# A nanobody against a DUF600 family protein

The target, a DUF600 family protein: MQKQFEILNDICKIFYENLFKFDKIIYVYKFNPEEDWVGTRMTIFLNEEKIASNFSSEIKDRISNLSQKLHDEMQSHTGGDWRKFTLTINEERKAKTEFIYEIQSCMDEFKN

The starting nanobody, numbered sequentially along its chain: EVQLVESGGGLVQAGGSLRLSCVASGIITDDLIMAWYRQPPGNERDWVATIYKDLLMYADSVKGRFTVSRDNAKNTLYLQMNSLEPEDTATYYCWDETRKIWGQGTLVTVSS

Backbone model:
């Protein structure tokens, strides 16, 4: 089994172990090593409403650390260097991933 | 005018943990961009972490170890600091970017 799929499964397991019921999870991990930052966003929907996660700091750290490991594994295997990862999990626990290779700007997150 | 007051600093051994608090004298909401900065002895003030709505951002030097959060009901911004290293020694400042307000700082000293 390729290690990148093991890492992705581990990320999904953390969500499944810490959320009893959800319609949709959207997790975003993005980073810019030249500007020395990492950004994450986590959005959970239940009954068509956005709900707050009650994830501990340790759980949030595990997800972000695995996301970085996913990047490092994919880069070492394929040579690709994505800068943004989006994981979407639906209510049937089917996961979809999207990888964006464009260099990310932190300023785009603060547009009002 | 809103004031920000940090607390929770102190002396801790390397590998230890601290939780910093920043209490605002007025209402804080998710629309505010709030951040933690730190100033190591003899150095410039460096950005540590930012929170804005569901976005969390971290400097590379603290990712996976520090977690920013807030509790709007308590008008409080938090910084959970784990796996502390001597290089984390600094005065830590709360910053309200939206309203351009600094706190007074709280000193964190990490001994080896």
């Amino acid at each position: 089994m390729q290690k990148q799929f093991e890492i992705l499964n581990d990320i999904c397991k953390i969500f499944y172990e810490n959320l009893f019921k959800f319609d949709k999870i959207i997790y975003v991990y993005k980073f810019n090593p030249e500007e020395d930052w990492v950004g994450t966003r986590m959005t959970i929907f239940l009954n068509e409403e956005k709900i707050a996660s009650n994830f501990s700091s340790e759980i949030k750290d595990r997800i972000s650390n695995l996301s970085q490991k996913l990047h490092d594994e994919m880069q070492s295997h394929t040579g690709g260097d994505w800068r943004k990862f989006t994981l979407t999990i639906n209510e049937e626990r089917k996961a979809k991933t999207e990888f964006i290779y464009e260099i990310q700007s932190c300023m785009d997150e603060f547009k009002n | 005018e809103v004031q920000l007051v940090e607390s929770g600093g102190g002396l801790v051994q390397a590998g230890g943990s601290l939780r910093l608090s920043c209490v605002a004298s007025g209402i804080i909401t998710d629309d505010l961009i709030m951040a933690w900065y730190r100033q190591p002895p003899g150095n410039e003030r460096d950005w540590v972490a930012t929170i804005y709505k569901d976005l969390l951002m971290y400097a590379d030097s603290v990712k996976g170890r520090f977690t920013v959060s807030r509790d709007n009901a308590k008008n409080t911004l938090y910084l959970q600091m784990n796996s502390l290293e001597p290089e984390d020694t600094a005065t830590y400042y709360c910053w309200d970017e939206t309203r351009k307000i600094w706190g007074q700082g709280t000193l964190v000293t990490v001994s080896s």

Every structure and every effect on binding described here comes from computation, not experiment.

## CDR2 and the target's strands

What consequence does Y58H, in the binder's CDR2, have for binding?

Result: Binding is predicted to become stronger. Tyrosine and histidine both make a backbone-to-backbone hydrogen bond with the target's Val38, so the local contacts do not explain the gain. Elsewhere, the binder's Asn82 picks up a hydrogen bond to the target's Glu58. Y58H is carried into the running best.

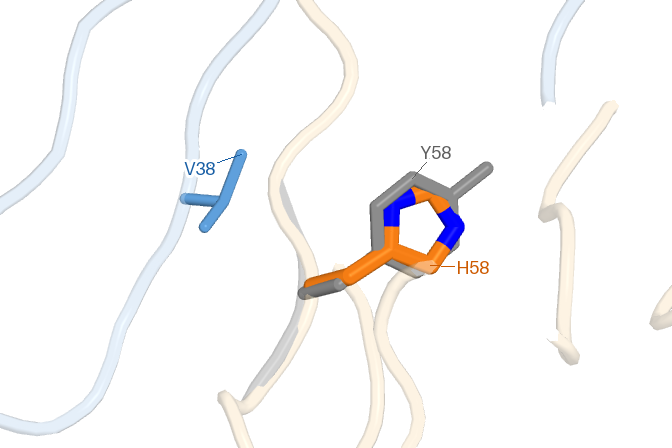
Y58H beside the target's Val38, with the old side chain gray, the new one orange and target residues blue. Throughout, dashed lines are the polar contacts of just the one model drawn; the text follows the consensus of the predictions, so the two can differ.

Does L56E, also in CDR2, improve complementarity with the target?

Result: No, predicted binding is about the same. Glu56 keeps leucine's backbone hydrogen bond with the target's Thr40 and adds a salt bridge to the target's Lys60, while the binder's Asn82 loses its bond. The new charge pair may only repay the cost of drawing both charges out of water. Leu56 stays.

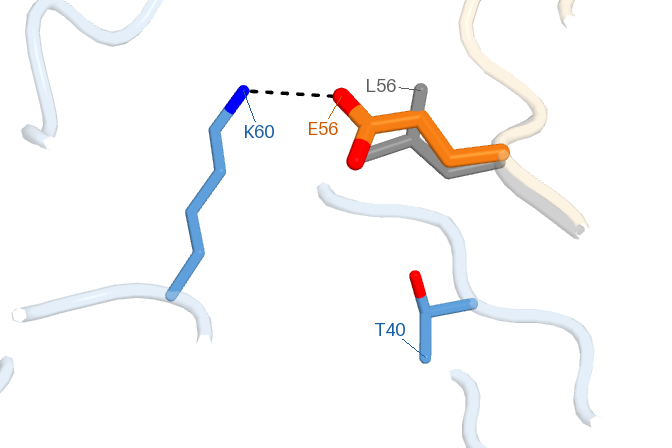
L56E with the target's Thr40 and Lys60.

How would you characterise the outcome of D54E in CDR2?

Result: Essentially unchanged binding is expected. The binder's Asp54 rests against the target's Arg41 and hydrogen-bonds to Thr43. The longer glutamate gives up that bond but forms salt bridges with the target's Arg41 and Lys50, and the Asn82 bond again disappears. Either acid seems to suit this positive patch, and Asp54 is retained.

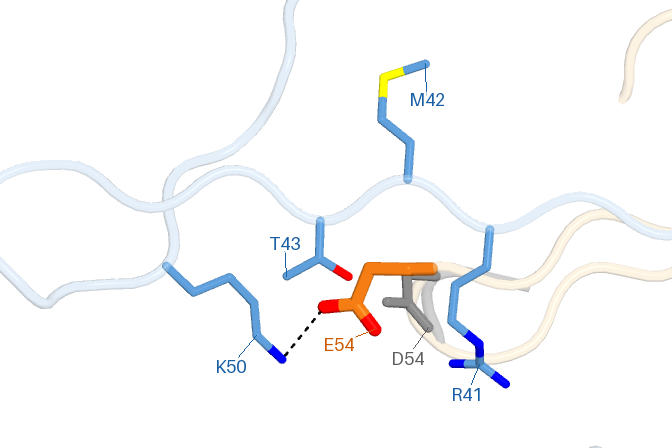
D54E among the target's Arg41, Met42, Thr43 and Lys50.

## From the target's Phe110 to its Asp36

What does Y52T, in CDR2, do to the strength of the complex?

Result: It is predicted to weaken it greatly. The binder's Tyr52 lies against the target's Phe110, a favorable meeting of aromatic rings. With the small, polar threonine, the binder cannot be placed reliably, so its new contacts are unknown. Losing the ring is a plausible cause. Tyr52 remains.

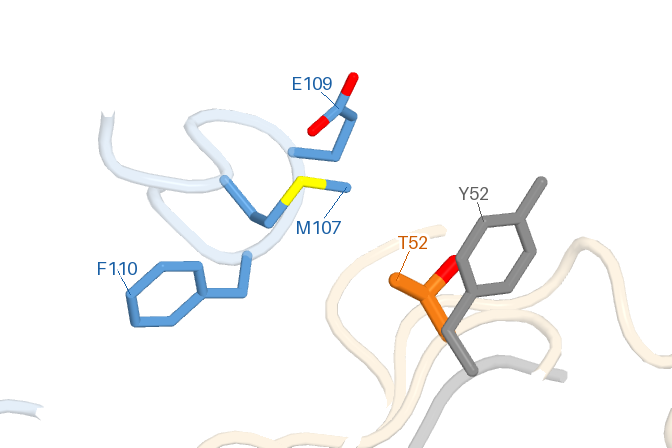
Y52T near the target's Met107, Glu109 and Phe110.

What consequence does L56Y have for binding?

Result: Modelled binding becomes much weaker. The backbone bond with the target's Thr40 survives, the binder's Met57 gains contact with the target's Gly39, and Asn82 loses its bond. These small shifts hardly account for such a drop. A bulky ring may fit poorly where leucine and glutamate are tolerated. The running best keeps Leu56.

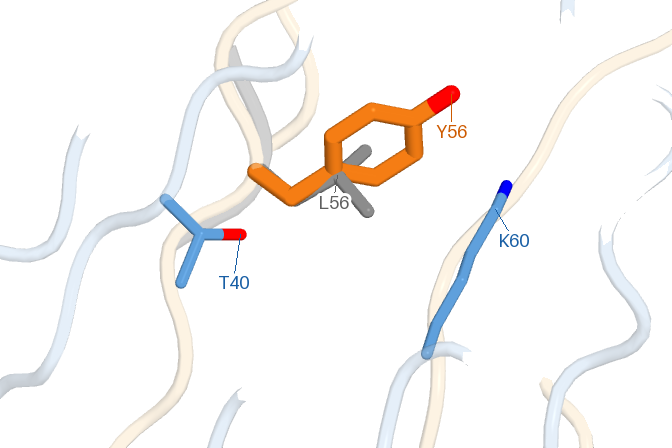
L56Y with the target's Thr40 and Lys60.

Does A59H, in CDR2, improve complementarity with the target?

Result: Yes, computed binding improves. The binder's Ala59 only grazes the target's Asp36 and Trp37, whereas histidine settles against Asp36. The neighbouring binder residue, Asp60, also comes into contact with Trp37. A larger, polar side chain probably fills unused space beside the target's acid. The Asn82 bond is lost here too, so it is evidently dispensable. A59H joins Y58H in the running best.

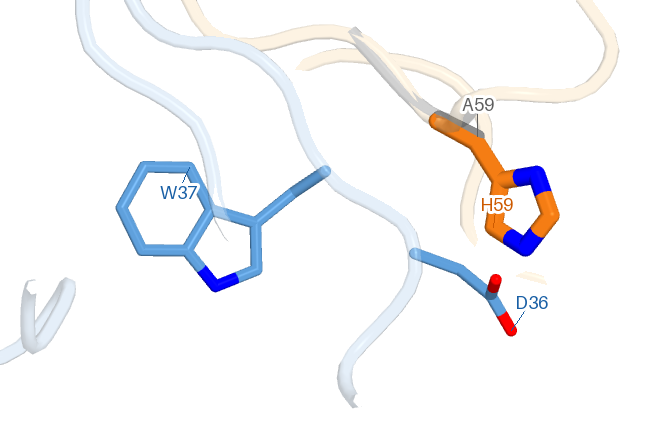
A59H beside the target's Asp36 and Trp37.

With His59 in place, how would you characterise the outcome of D54E?

Result: Predicted binding is again about unchanged. Here the binder's Asp54 touches the target's Arg41, hydrogen-bonds to Thr43 and forms a salt bridge with Lys50. Glutamate bridges to both Arg41 and Lys50 and reaches Met42, but drops the Thr43 bond. It looks like an even trade, and Asp54 stays.

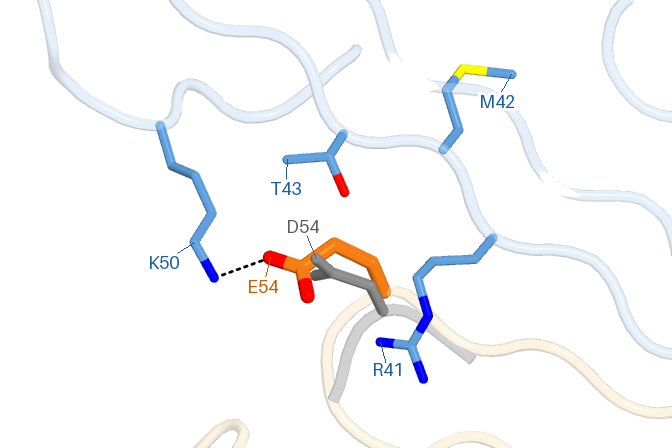
D54E in the His59 background, with the target's Arg41, Met42, Thr43 and Lys50.

What does L55P, in CDR2, do to the strength of the complex?

Result: It is expected to weaken it severely. The binder's Leu55 nestles against the target's Glu109 and Phe110, while the proline candidate yields no trustworthy arrangement of the two proteins. Proline has less reach and restricts the backbone, which could disturb the adjacent pairing of Leu56 with the target's Thr40. The mutation is dropped.

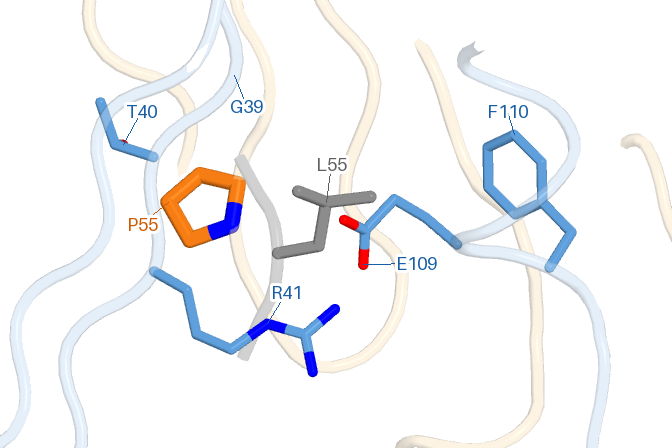
L55P laid onto the earlier design's pose, with the target's Gly39, Thr40, Arg41, Glu109 and Phe110.

## Opposite the target's Val38

What consequence does H58E have for binding?

Result: Binding is predicted to become weaker. The backbone bond with the target's Val38 persists, but the binder's new glutamate lies close to the target's Asp61. Repulsion between the two acids probably contributes, and His58 is kept.

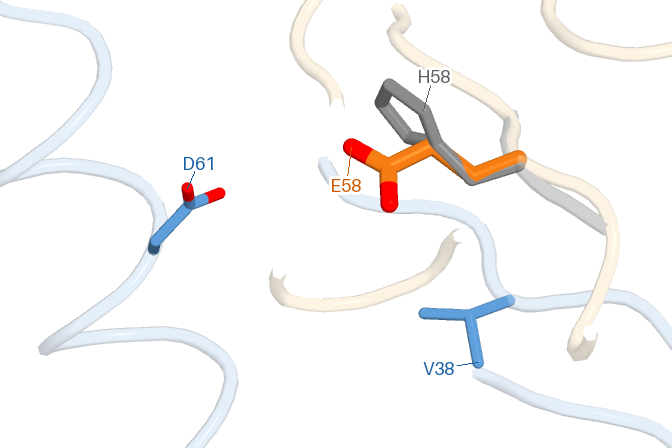
H58E with the target's Val38 and Asp61.

Does H58L improve complementarity with the target?

Result: No, modelled binding worsens. Leucine also keeps the Val38 backbone bond, but the binder's framework residue Thr67 loses its hydrogen bond to the target's Asp61. Since an uncharged side chain also falls short, repulsion cannot be the whole story at this position. A compact, polar ring may suit the surroundings of Asp61 best among the residues tried. His58 stays.

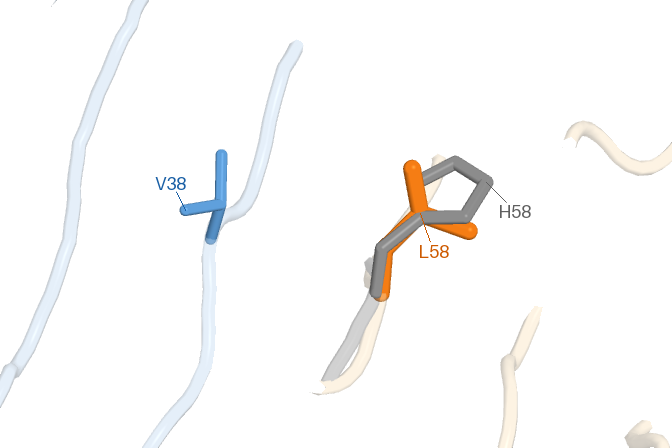
H58L beside the target's Val38.

## Around the target's Phe110

How would you characterise the outcome of T50Y in CDR2?

Result: Impaired binding is predicted. The binder's residue 50 touches the target's Phe110 as either threonine or tyrosine, so the larger ring finds no new partner. The contacts leave the loss unexplained, though crowding is possible because several binder side chains already surround Phe110. Thr50 remains.

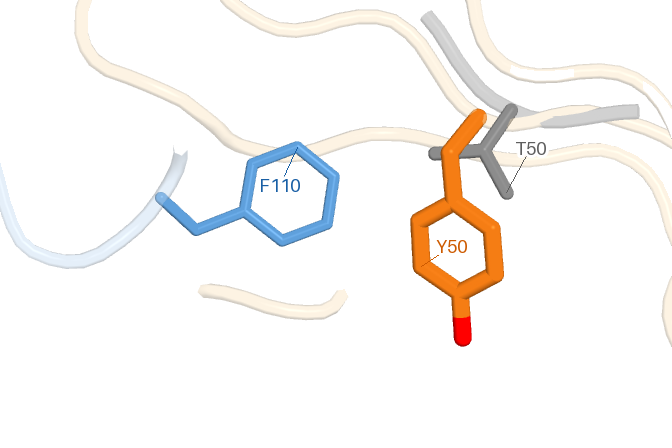
T50Y against the target's Phe110.

What does Y52V do to the strength of the complex?

Result: It weakens the computed interaction. In the running best, Tyr52 both contacts the target's Phe110 and hydrogen-bonds to Asn112. Valine keeps only the Phe110 contact, and the binder's Thr50 and Met57 lose touch with that ring. The binder's Leu55 gains the target's Gly39 and the Asn82 bond returns, without making up the difference.

Together with Y52T, this suggests that a short side chain cannot hold the cluster around Phe110 together, although a hydrophobic one does less harm. Tyr52 is retained.

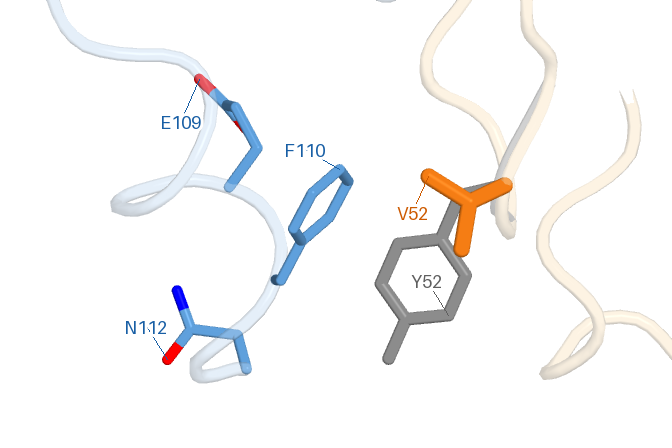
Y52V with the target's Glu109, Phe110 and Asn112.

What consequence does L55F have for binding?

Result: Binding is expected to become stronger. The binder's Leu55 reaches only the target's Glu109 and Phe110. Phenylalanine keeps both and extends to Lys30, Gly39, Thr40 and Arg41, spanning the space between the target's helix and strands. Its broad, nonpolar ring probably fits well over the glycine and against the carbon-rich stems of the charged residues. L55F is added to the running best.

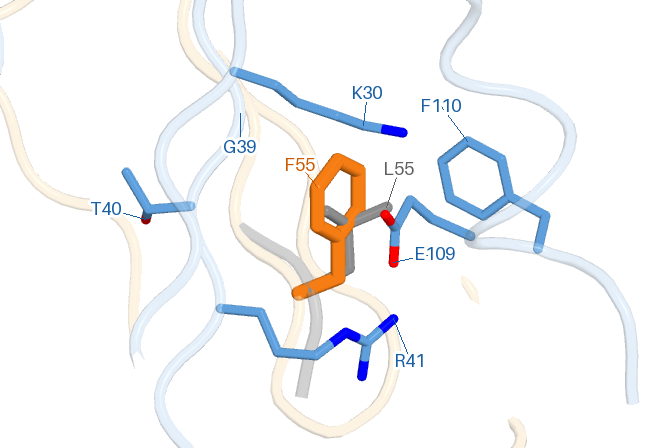
L55F among the target's Lys30, Gly39, Thr40, Arg41, Glu109 and Phe110.

Does F55N improve complementarity with the target?

Result: No, predicted binding worsens. Asparagine retains contact with the target's Arg41 and Glu109 but loses Lys30, Gly39, Thr40 and Phe110. The binder's Tyr52 also loses its hydrogen bond to the target's Asn112. Despite the charged residues lining it, this site appears to reward nonpolar bulk more than a small amide. Phe55 stays.

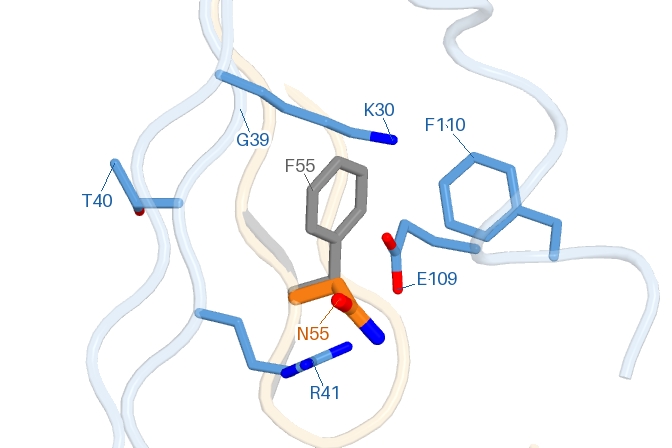
F55N with the target's Lys30, Gly39, Thr40, Arg41, Glu109 and Phe110.

## Along the target's Thr40 and Arg41

How would you characterise the outcome of L56K?

Result: Impaired binding is expected. The backbone bond with the target's Thr40 holds, but the binder's new lysine sits near the target's Lys60, and Tyr52 loses its bond to Asn112. Repulsion is a likely contributor, given that the oppositely charged glutamate is tolerated here. Leu56 is kept.

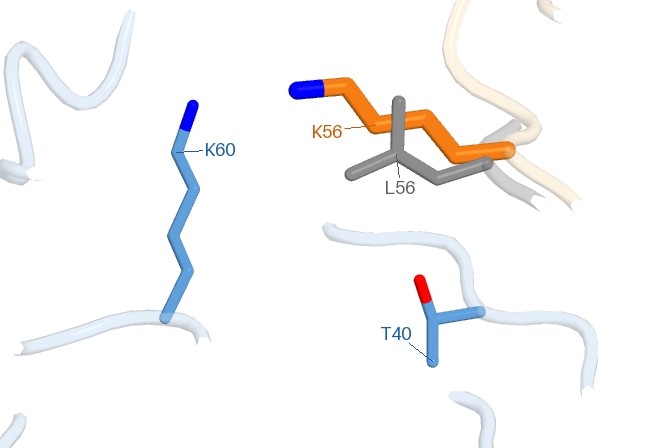
L56K with the target's Thr40 and Lys60.

What does F55H do to the strength of the complex?

Result: It is predicted to weaken it greatly. Of phenylalanine's partners on the target, histidine touches only Arg41 and Glu109, and the bond from the binder's Tyr52 to Asn112 is lost. A smaller, polar ring is apparently no substitute for phenylalanine. The contacts do not show why it fares worse than asparagine, which has the same partners. Phe55 remains.

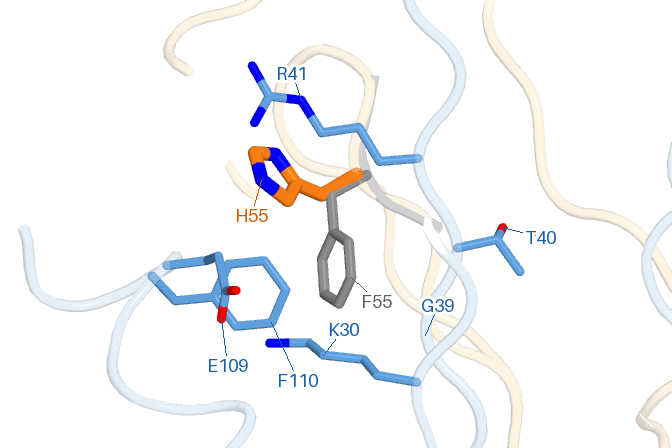
F55H with the target's Lys30, Gly39, Thr40, Arg41, Glu109 and Phe110.

What consequence does F55G have for binding?

Result: Computed binding becomes much weaker. With no side chain, the binder's Gly55 merely brushes the target's Thr40 and Arg41, and Tyr52 again loses its bond to Asn112. The space the ring filled is presumably left empty, and glycine may also loosen the loop. Phe55 is retained.

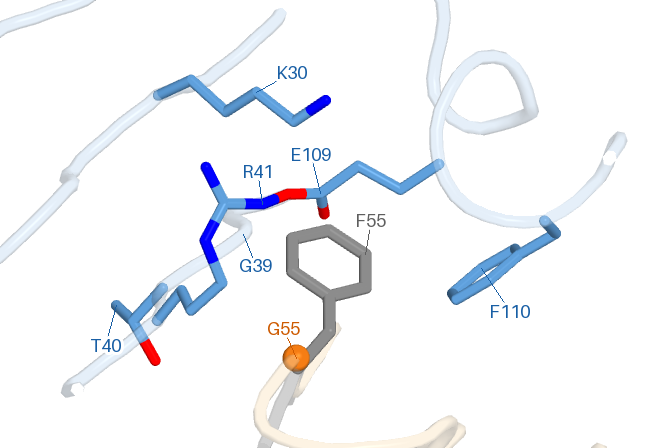
F55G with the target's Lys30, Gly39, Thr40, Arg41, Glu109 and Phe110.

## The whole interface

The best design overall carries L55F+Y58H+A59H. It is predicted to bind far better than the starting nanobody, and its interface is modelled with confidence.

Its sequence: EVQLVESGGGLVQAGGSLRLSCVASGIITDDLIMAWYRQPPGNERDWVATIYKDFLMHHDSVKGRFTVSRDNAKNTLYLQMNSLEPEDTATYYCWDETRKIWGQGTLVTVSS

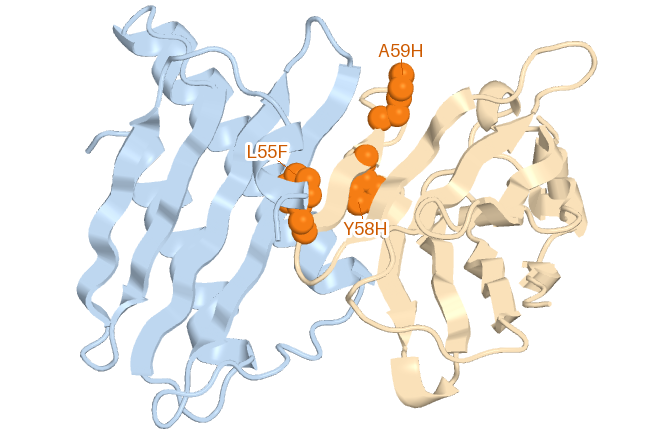
The final complex, with the target pale blue, the binder pale orange and the side chains changed by L55F+Y58H+A59H as orange spheres.

The predictions favor a binder that pairs its backbone with the target's strand and surrounds the target's Phe110 with well-fitted side chains. The binder's Leu56, His58 and Asp60 make the backbone bonds, to the target's Thr40, Val38 and Asp36 respectively. The binder's Ile33, Thr50, Tyr52, Phe55 and Met57 gather around Phe110. In the framework, Trp47, Lys63, Thr67 and Gln80 add contacts whose importance is untested.

The preferred side chains on the binder are a large nonpolar ring at 55, tyrosine at 52, and the compact threonine at 50. Histidine does best among the residues tried at 58 and 59, near the target's Asp61 and Asp36. Either acid serves at binder position 54, facing the target's Arg41 and Lys50, and leucine or glutamate serves at 56.

The predictions argue against short side chains at binder position 52, against proline, glycine or polar replacements at 55, against tyrosine at 50 or 56, and against leucine at 58. They also disfavor like charges, whether lysine at 56 near the target's Lys60 or glutamate at 58 near its Asp61. Extra salt bridges bring no clear gain in these candidates, and the best-explained improvements come from filling space against the target.